# Design review: a minibinder for DNA-N1-methyladenine dioxygenase

The target is a DNA-N1-methyladenine dioxygenase from Gammaproteobacteria, a type of enzyme that repairs methylated DNA bases.

Target sequence: MEAFINRINLLPYDGQVNNLGIVIDYPSSLFYNLVTELPWQADIVTLFGKTHITTRQIVWMGDSNIDYQYSGHRRQTIPWTDTMFHVKQHVEQQLSALGIDANFNSCLLNYYPSGDDGMGYHDDDEKELGEQPVIASLSLGATRKFVFKHKKTQDKVELYLESGQLIVMHGDTQSFWKHSITKTKTVATGRISLTFRQIYSNNQS

Starting binder, 72 residues: DDDDDDDDLSPEEKFFKRFFKTARRALEARRAYLLRQYYSGEGGSPDEILRQLEEVREMLEELERAERDYYR

In silico complex, binder last:
């Protein structure tokens, strides 16, 4: 794939998203290994004062010095596995080839067992991510629709994220756009999203 | 923009078809945004907007060449 194409911004304004293409040689094997080997837990969400347990499952992985314990949802990280540490390094190398420096210390893994599972519009604008966060998203398994929606104009950018595909969100993206993974009845198989972030503790202020 | 008619394409061919289509739409949307800024007087210096419009034009031309070279 030509480097020029990877440099095209997929957002028309107010942010930067690049599609780095398929960056995993054996994405089906990686998918299978992660599904079977990681300690998946159902996500717990509170809506209108009631707690709901989703069929979507998560693993939160990261460096030992990350201050996750003070978030509103006391989620515990697990240490990097050898496999996930190498994936992290590979993702960082792909971004570096575009001139994007990233030193990721966390990965939130979301497992969507089927198209019945998705994620509504949200952004990653938490204070702990700093200004203009660099966030990398690696997809494994079923191809799913991924949609950016501008917070003010409501303009949409639709992507289909395929197994082994890497995108990077940077610049002002989280300030101006929300994103979602659309539910669908036509996909019966599972997908993992690997979302790499650099989390700054309160000691980084 | 349903491409179901291309059922005999390999996964790689389907990926690149989507990739070129998505990139073209992004560049066209960028162009439309810049034109609105230019004619409305919003968005800062008109000369800078014209410079960015030229960059988008060049990128669209290069994308067309890359797509032709891929499909030959």
């Amino acid at each position: 794939m030509e480097a020029f194409i990877n440099r095209i911004n997929l957002l028309p304004y107010d942010g930067q998203v690049n599609n780095l293409g398929i960056v995993i040689d054996y994405p089906s094997s990686l998918f299978y290994n992660l599904v079977t080997e990681l300690p998946w837990q159902a996500d717990i969400v509170t809506l209108f004062g009631k707690t709901h347990i989703t069929t979507r499952q998560i693993v939160w992985m990261g460096d030992s010095n990350i201050d996750y314990q003070y978030s509103g949802h006391r989620r515990q990280t697990i240490p990097w596995t050898d496999t996930m540490f190498h994936v992290k390094q590979h993702v960082e190398q792909q971004l570096s080839a575009l001139g994007i420096d990233a030193n990721f210390n966390s990965c939130l893994l979301n497992y969507y067992p089927s198209g019945d599972d998705g994620m509504g519009y949200h952004d990653d604008d938490e204070k702990e991510l700093g200004e203009q966060p660099v966030i990398a998203s690696l997809s494994l398994g079923a191809t799913r629709k991924f949609v950016f929606k501008h917070k003010k104009t409501q303009d949409k950018v639709e992507l289909y994220l395929e197994s082994g595909q890497l995108i990077v969100m940077h610049g002002d993206t989280q300030s101006f756009w929300k994103h979602s993974i659309t539910k669908t009845k036509t996909v019966a198989t599972g997908r993992i999203s690997l979302t790499f972030r650099q989390i700054y503790s309160n000691n980084q202020s | 923009d349903d491409d179901d008619d291309d059922d005999d394409l390999s996964p790689e061919e389907k990926f690149f078809k989507r990739f070129f289509k998505t990139a073209r739409r992004a560049l066209e949307a960028r162009r439309a945004y810049l034109l609105r800024q230019y004619y409305s007087g919003e968005g800062g210096s008109p000369d800078e907007i014209l410079r960015q419009l030229e960059e988008v034009r060049e990128m669209l031309e290069e994308l067309e060449r890359a797509e032709r070279d891929y499909y030959r």

The site spans the target's N-terminal helix (Phe4, Ile5), the following loop (Ile8 to Tyr13), and neighbouring strands and loops bearing Asn19, Tyr160 and Glu162. The binder lays its second helix across this surface, with its third beside Phe4. All structures and binding effects here are computed predictions, not laboratory measurements. Each round alters the baseline, the best design so far.

Round 1. Alanine goes in place of the binder's Phe20, which rests against the target's Ile5. The predicted call: no real difference, so the baseline stands. Ala20 makes no lasting contact, suggesting that this ring is dispensable.

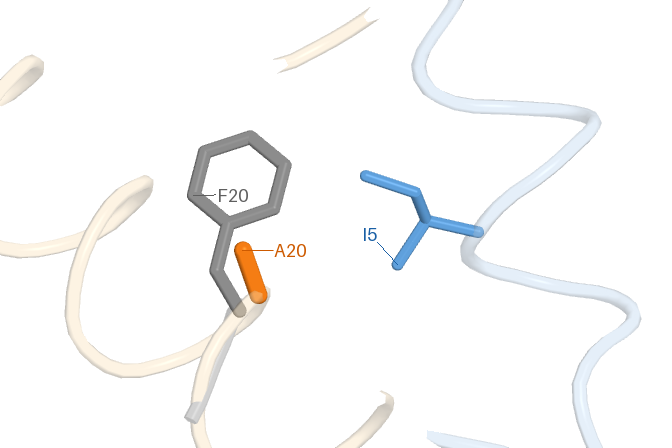
Alanine in place of Phe20 near the target's Ile5, with the old side chain gray, the new one orange and target residues blue. These views use one predicted model apiece and draw its polar contacts as dashes; some don't hold up in repeat predictions, and the text doesn't count them.

Round 2. Glutamate goes in place of Asp69, a third-helix residue with no stable target contact. Against the target, this makes for an essentially unchanged binder in the model, and it is not kept. Glu69 holds the same charge and also stays clear of the target.

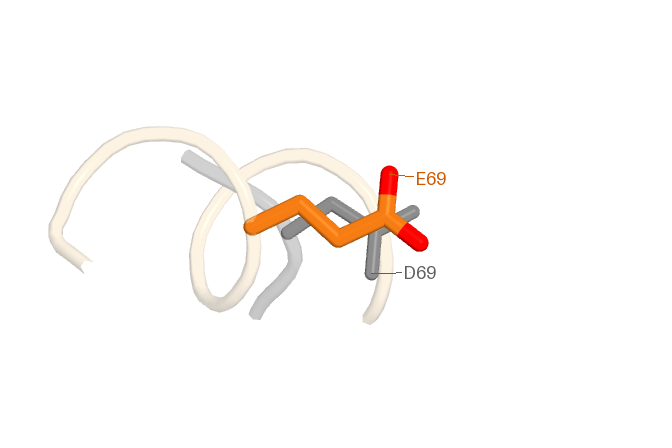
Glutamate in place of Asp69, with no target residue near enough to draw.

Round 3. Histidine goes in place of Arg18, which lies against the target's Tyr160 and forms a salt bridge with its Glu162. The variant gains predicted affinity and becomes the baseline. His18 keeps Tyr160 but gives up the bridge; the binder's Lys14 now meets Glu162, while its Thr22 leaves the target's Leu10. A compact ring may suit the tyrosine better than a long, flexible side chain.

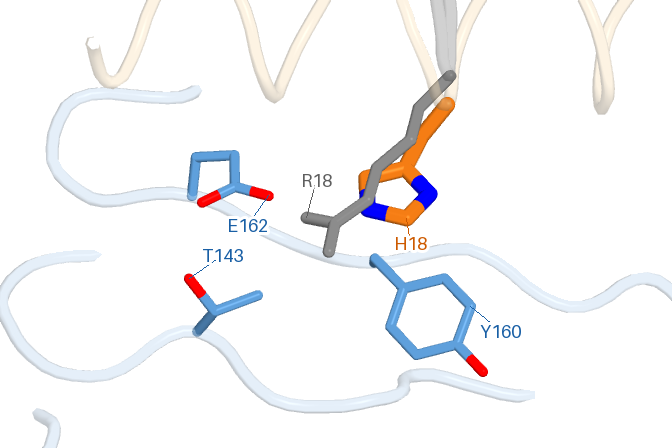
Histidine in place of Arg18, with the target's Thr143, Tyr160 and Glu162.

Round 4. Valine goes in place of Phe16, which touches the target's Met1 and Ile5. By the model's reckoning, the variant is a weaker binder than the baseline, and it is dropped. Val16 holds neither contact and is probably too short to cover this hydrophobic patch.

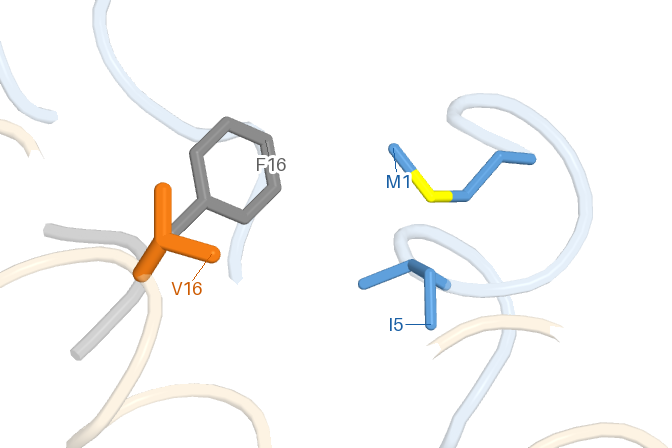
Valine in place of Phe16, with the target's Met1 and Ile5.

Round 5. Arginine goes in place of His18, beside the target's Tyr160, and glutamate in place of Ala29, beside its Pro12. When introduced together, they severely impair predicted binding and are discarded. Arg18 restores the Glu162 salt bridge as the binder's Lys14 loses that contact, and Glu29 still touches Pro12. Round 3 suggests that arginine explains part of the loss; a carboxylate near the target's Asp155 may add repulsion.

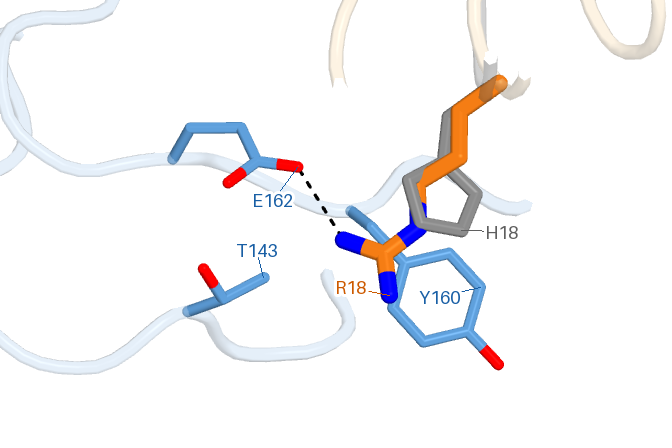
Arginine in place of His18, with the target's Thr143, Tyr160 and Glu162.

Round 6. Tyrosine goes in place of Arg30, which touches the target's Pro12 and hydrogen-bonds to its backbone, and phenylalanine in place of Tyr70, which touches its Met1. The predicted call: much worse, so neither stays. Tyr30 meets Pro12 without the hydrogen bond, and Phe70 loses Met1. Either substitution could be responsible.

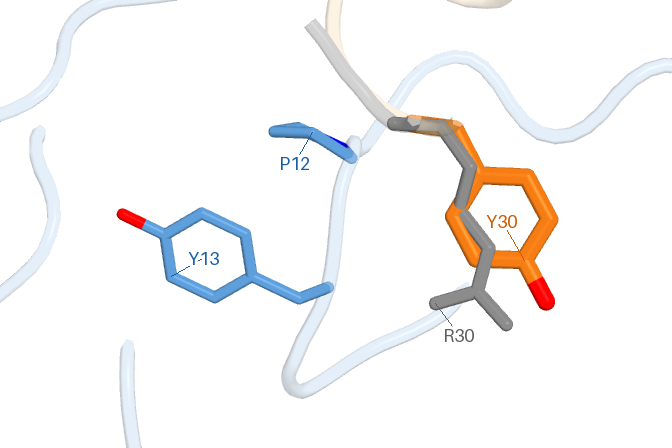
Tyrosine in place of Arg30, with the target's Pro12 and Tyr13.

Round 7. Histidine goes in place of Phe15, which nestles among the target's Asn19, Gly21, Ile22 and Gln165, and aspartate in place of Tyr70, beside its Met1. Against the target, the pair makes for a far worse binder in the model and is rejected. His15 keeps only Ile22 and picks up Glu162, which the binder's Lys14 loses; Asp70 has no lasting contact. The binder's His18 gains a hydrogen bond to the target's Tyr160 backbone, and its Leu27 meets Ile8. These gains apparently cannot offset the lost aromatic packing, at one position or both.

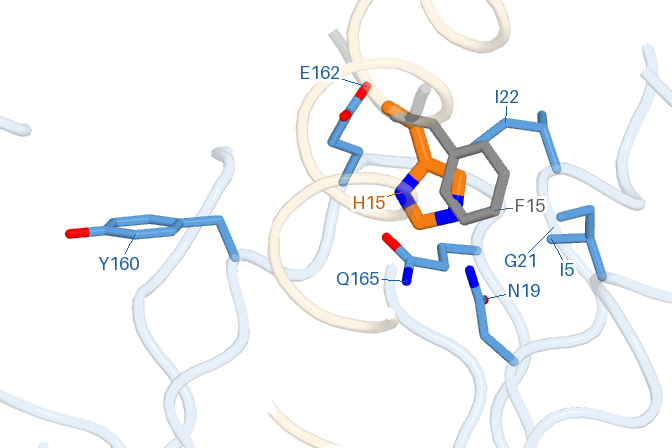
Histidine in place of Phe15, with target residues including Asn19, Gly21, Ile22, Glu162 and Gln165.

Round 8. Glutamine goes in place of both Phe15, in that same niche, and Ala26, which touches the target's Leu10. The variant loses much of its predicted affinity and is set aside. The model cannot place it reliably, so its contacts are unknown. Like round 7, this hints that Phe15 matters, though neither round isolates it.

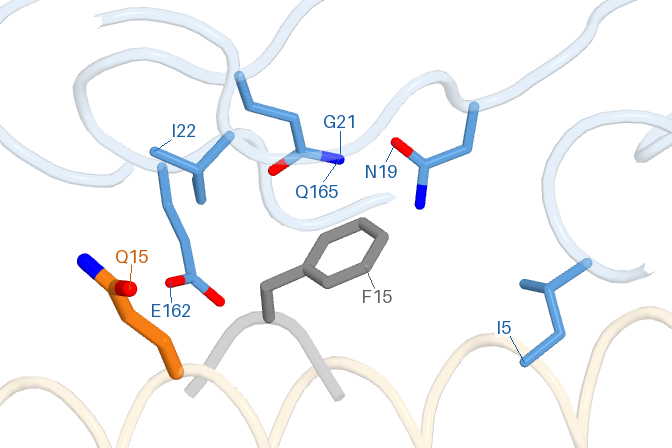
Glutamine in place of Phe15, with target residues including Asn19, Gly21, Ile22 and Gln165.

Round 9. Threonine goes in place of Ala26, against the target's Leu10, and glutamate in place of Asp47, which has no stable target contact. By the model's reckoning, the variant is a stronger binder than the baseline, and both carry forward. Thr26 hydrogen-bonds to the Leu10 backbone and touches Leu10, Leu11 and Pro12. The binder's Thr22 now bonds to the target's Glu158 backbone and meets Leu159. Since Glu47 stays clear, the likelier contributor is threonine, whose hydroxyl and methyl suit a loop offering both backbone and nonpolar surface.

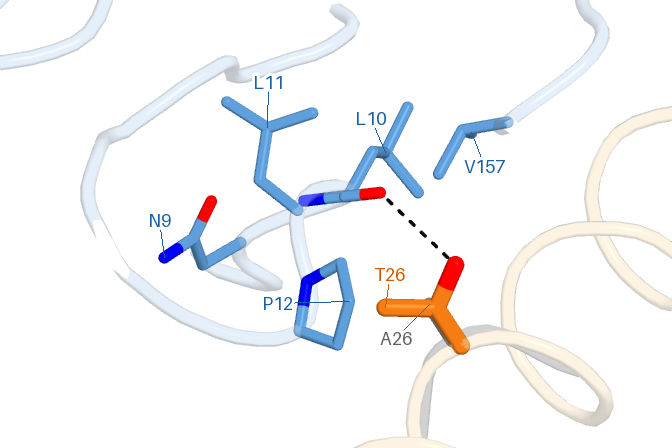
Threonine in place of Ala26, with the target's Asn9 to Pro12 and Val157.

Round 10. Arginine goes in place of Lys14, which touches the target's Glu162, and methionine in place of Ala29, which touches its Pro12. When introduced together, they improve predicted binding and join the baseline. Arg14 forms a salt bridge with Glu162, and Met29 spans Pro12 and Asp155. Charge pairing and longer reach could each help; their shares are unresolved.

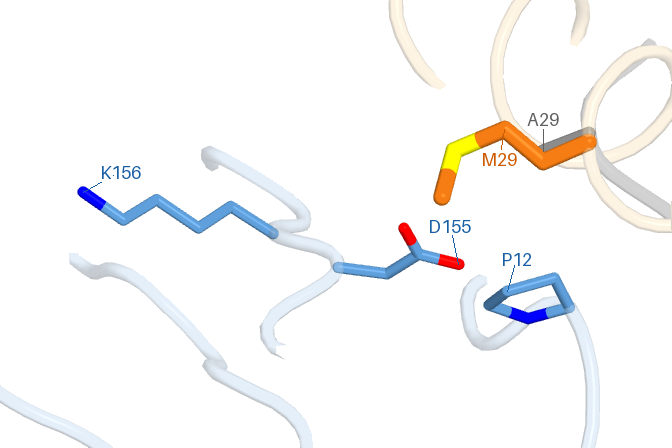
Methionine in place of Ala29, with the target's Pro12, Asp155 and Lys156.

Round 11. Glutamine goes in place of Phe19, which covers the target's Ile5, Ile8 and Asn19, and leucine in place of Met29, which touches its Pro12 and Asp155. The predicted call: worse, so the baseline holds. Gln19 hydrogen-bonds to Asn19 but leaves both isoleucines, and Leu29 keeps only Pro12. The new bond probably does not repay the combined loss of packing.

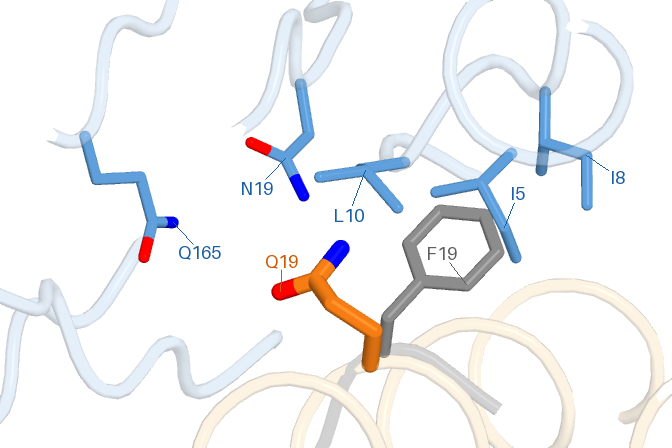
Glutamine in place of Phe19, with target residues including Ile5, Ile8 and Asn19.

Round 12. Alanine goes in place of Pro11, which grazes the target's Ile22 and Glu162, and leucine in place of Ile49, which has no stable target contact. Against the target, these make for a virtually unchanged binder in the model and are not adopted. Both contact patterns persist, and the binder's Phe15 adds the target's Ile5. Both positions seem peripheral.

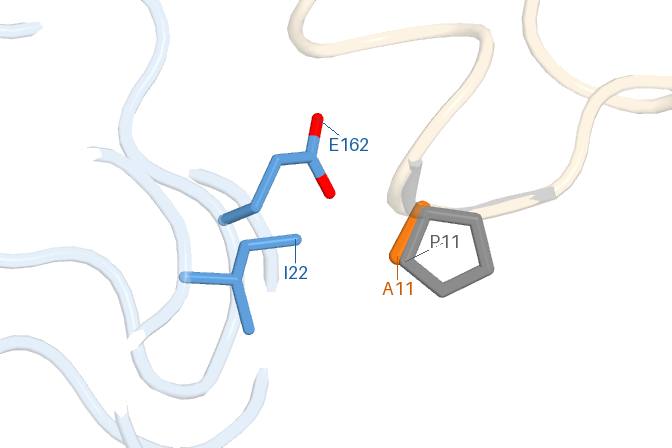
Alanine in place of Pro11, with the target's Ile22 and Glu162.

Round 13. Leucine goes in place of Met59, which only brushes the target's Phe4 and Ile8. The variant roughly keeps its predicted affinity, and the baseline stays. Leu59 is equally marginal. The binder's Ala23 loses the target's Ile8 and its Arg30 loses the Pro12 hydrogen bond, so that bond alone may not explain round 6.

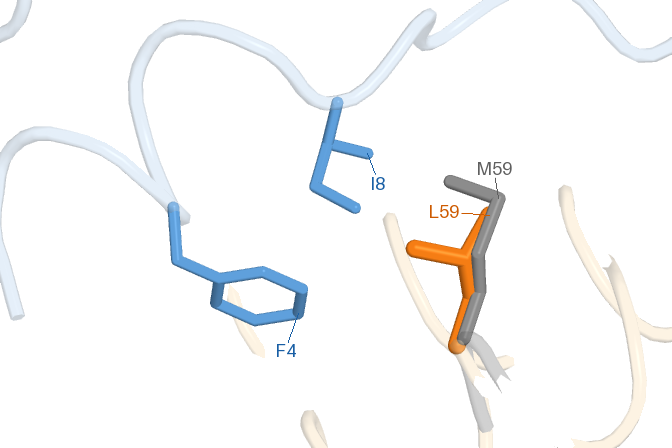
Leucine in place of Met59, with the target's Phe4 and Ile8.

Round 14. Glycine goes in place of Asp8, a first-helix residue without lasting target contact, and valine in place of Ala66, which touches the target's Phe4. By the model's reckoning, the variant is about as good a binder as the baseline, which remains. Gly8 stays clear, Val66 keeps Phe4, and the binder's Phe16 picks up the target's Met1. Either small hydrophobic residue appears adequate at 66.

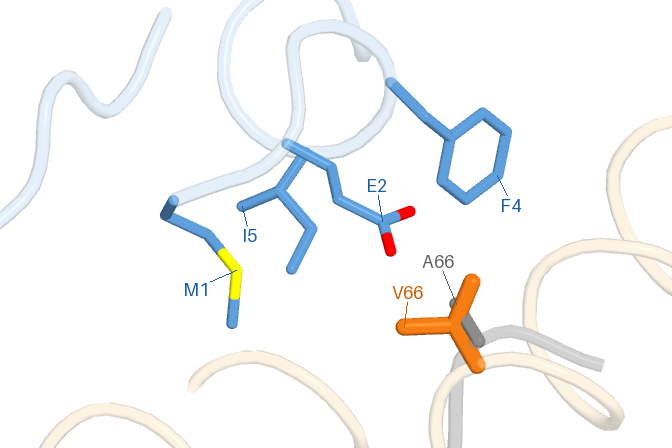
Valine in place of Ala66, with the target's Met1, Glu2, Phe4 and Ile5.

Round 15. Valine goes in place of Pro11, skimming the target's Ile22 and Glu162, and asparagine in place of Asp69, now just brushing its Met1. When introduced together, they have little effect on predicted binding and are not retained. Val11 settles against Glu162, while Asn69 and the binder's Tyr70 lose Met1. These edge contacts seem to count for little.

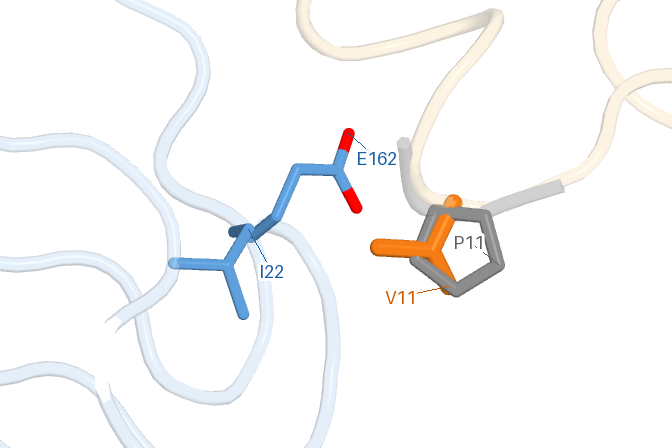
Valine in place of Pro11, with the target's Ile22 and Glu162.

Round 16. Valine goes in place of Thr22, hydrogen-bonded to the target's Glu158 backbone, and phenylalanine in place of Tyr33, which lies against its Tyr13. The predicted call: about the same, leaving the baseline intact. Val22 trades the bond for contact with Leu159, and Phe33 keeps Tyr13. Neither hydroxyl looks essential, perhaps because shape is preserved.

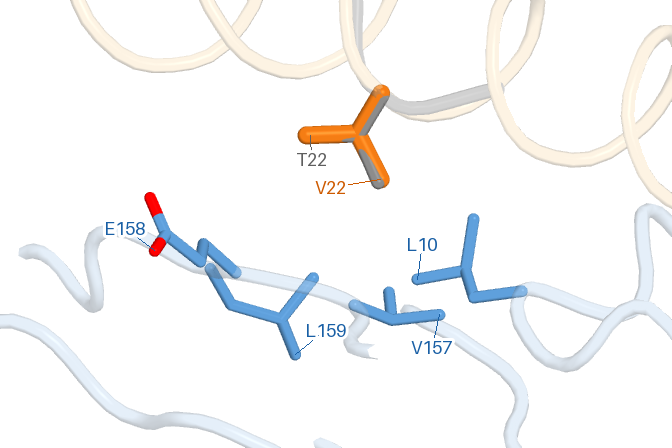
Valine in place of Thr22, with the target's Leu10, Val157, Glu158 and Leu159.

Round 17. Isoleucine goes in place of Tyr33, the partner of the target's Tyr13. Against the target, this makes for a worse binder in the model, and it is dropped. Ile33 still touches Tyr13 and the binder's Phe19 adds the target's Leu10, so the contacts alone do not explain the loss. With phenylalanine tolerated, a flat ring probably fits better than a branched chain.

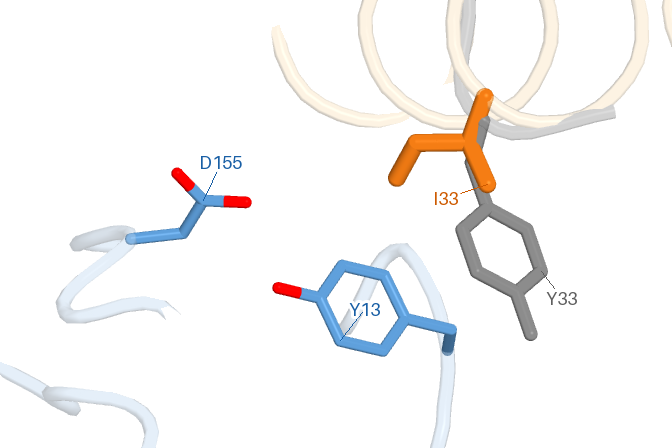
Isoleucine in place of Tyr33, with the target's Tyr13 and Asp155.

Round 18. Arginine goes in place of His18, against the target's Tyr160, and alanine in place of Thr26, which grips its Leu10 to Pro12 stretch. The variant loses predicted affinity and is not kept. Arg18 regains the Glu162 salt bridge, but Ala26 only touches Leu10, and the backbone hydrogen bonds from binder positions 22 and 26 both disappear. This agrees with rounds 3 and 9 without separating the substitutions.

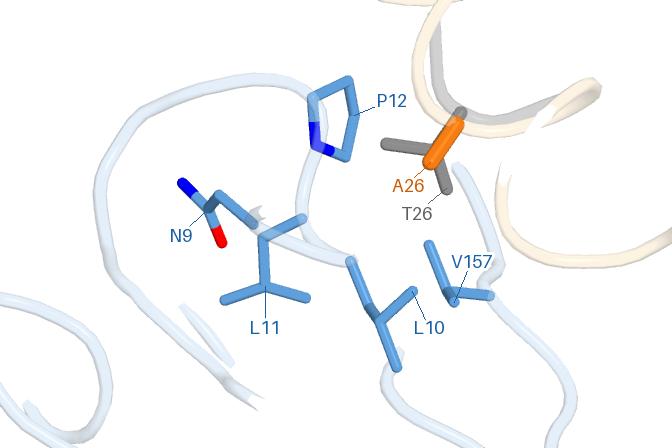
Alanine in place of Thr26, with the target's Asn9 to Pro12 and Val157.

The best design is the round 10 baseline, carrying Arg14, His18, Thr26, Met29 and Glu47. It is predicted to bind far better than the starting design, with a confidently modelled interface.

Final sequence: DDDDDDDDLSPEERFFKHFFKTARRTLEMRRAYLLRQYYSGEGGSPEEILRQLEEVREMLEELERAERDYYR

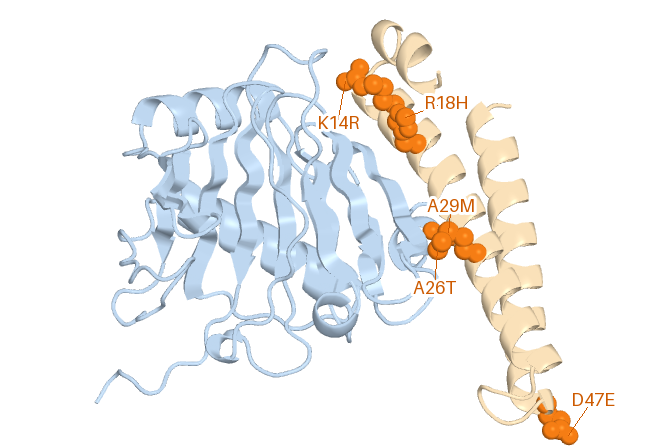
The final complex, with the target pale blue, the binder pale orange and side chains that differ from the start as orange spheres.

The predictions favor an interface carried by the binder's second helix. The clearest preferences are histidine over arginine at 18, against the target's Tyr160; phenylalanine over valine at 16, over its Ile5; and an aromatic ring at 33, against its Tyr13. Paired substitutions also support phenylalanine at 15 and 19, around the target's Asn19; threonine at 26, for its Leu10 loop; arginine at 14, facing its Glu162; and methionine at 29, beside its Pro12. Arg30 and Tyr70 are best retained until tested separately. Binder positions 11, 20, 22, 59, 66 and 69 tolerate the replacements tried.

The predictions argue against polar replacements for the binder's Phe15 and Phe19, branched aliphatic residues at 16 or 33, and probably an acid at 29. An added salt bridge or hydrogen bond does not by itself mark an improvement here, especially where it comes at the expense of packing.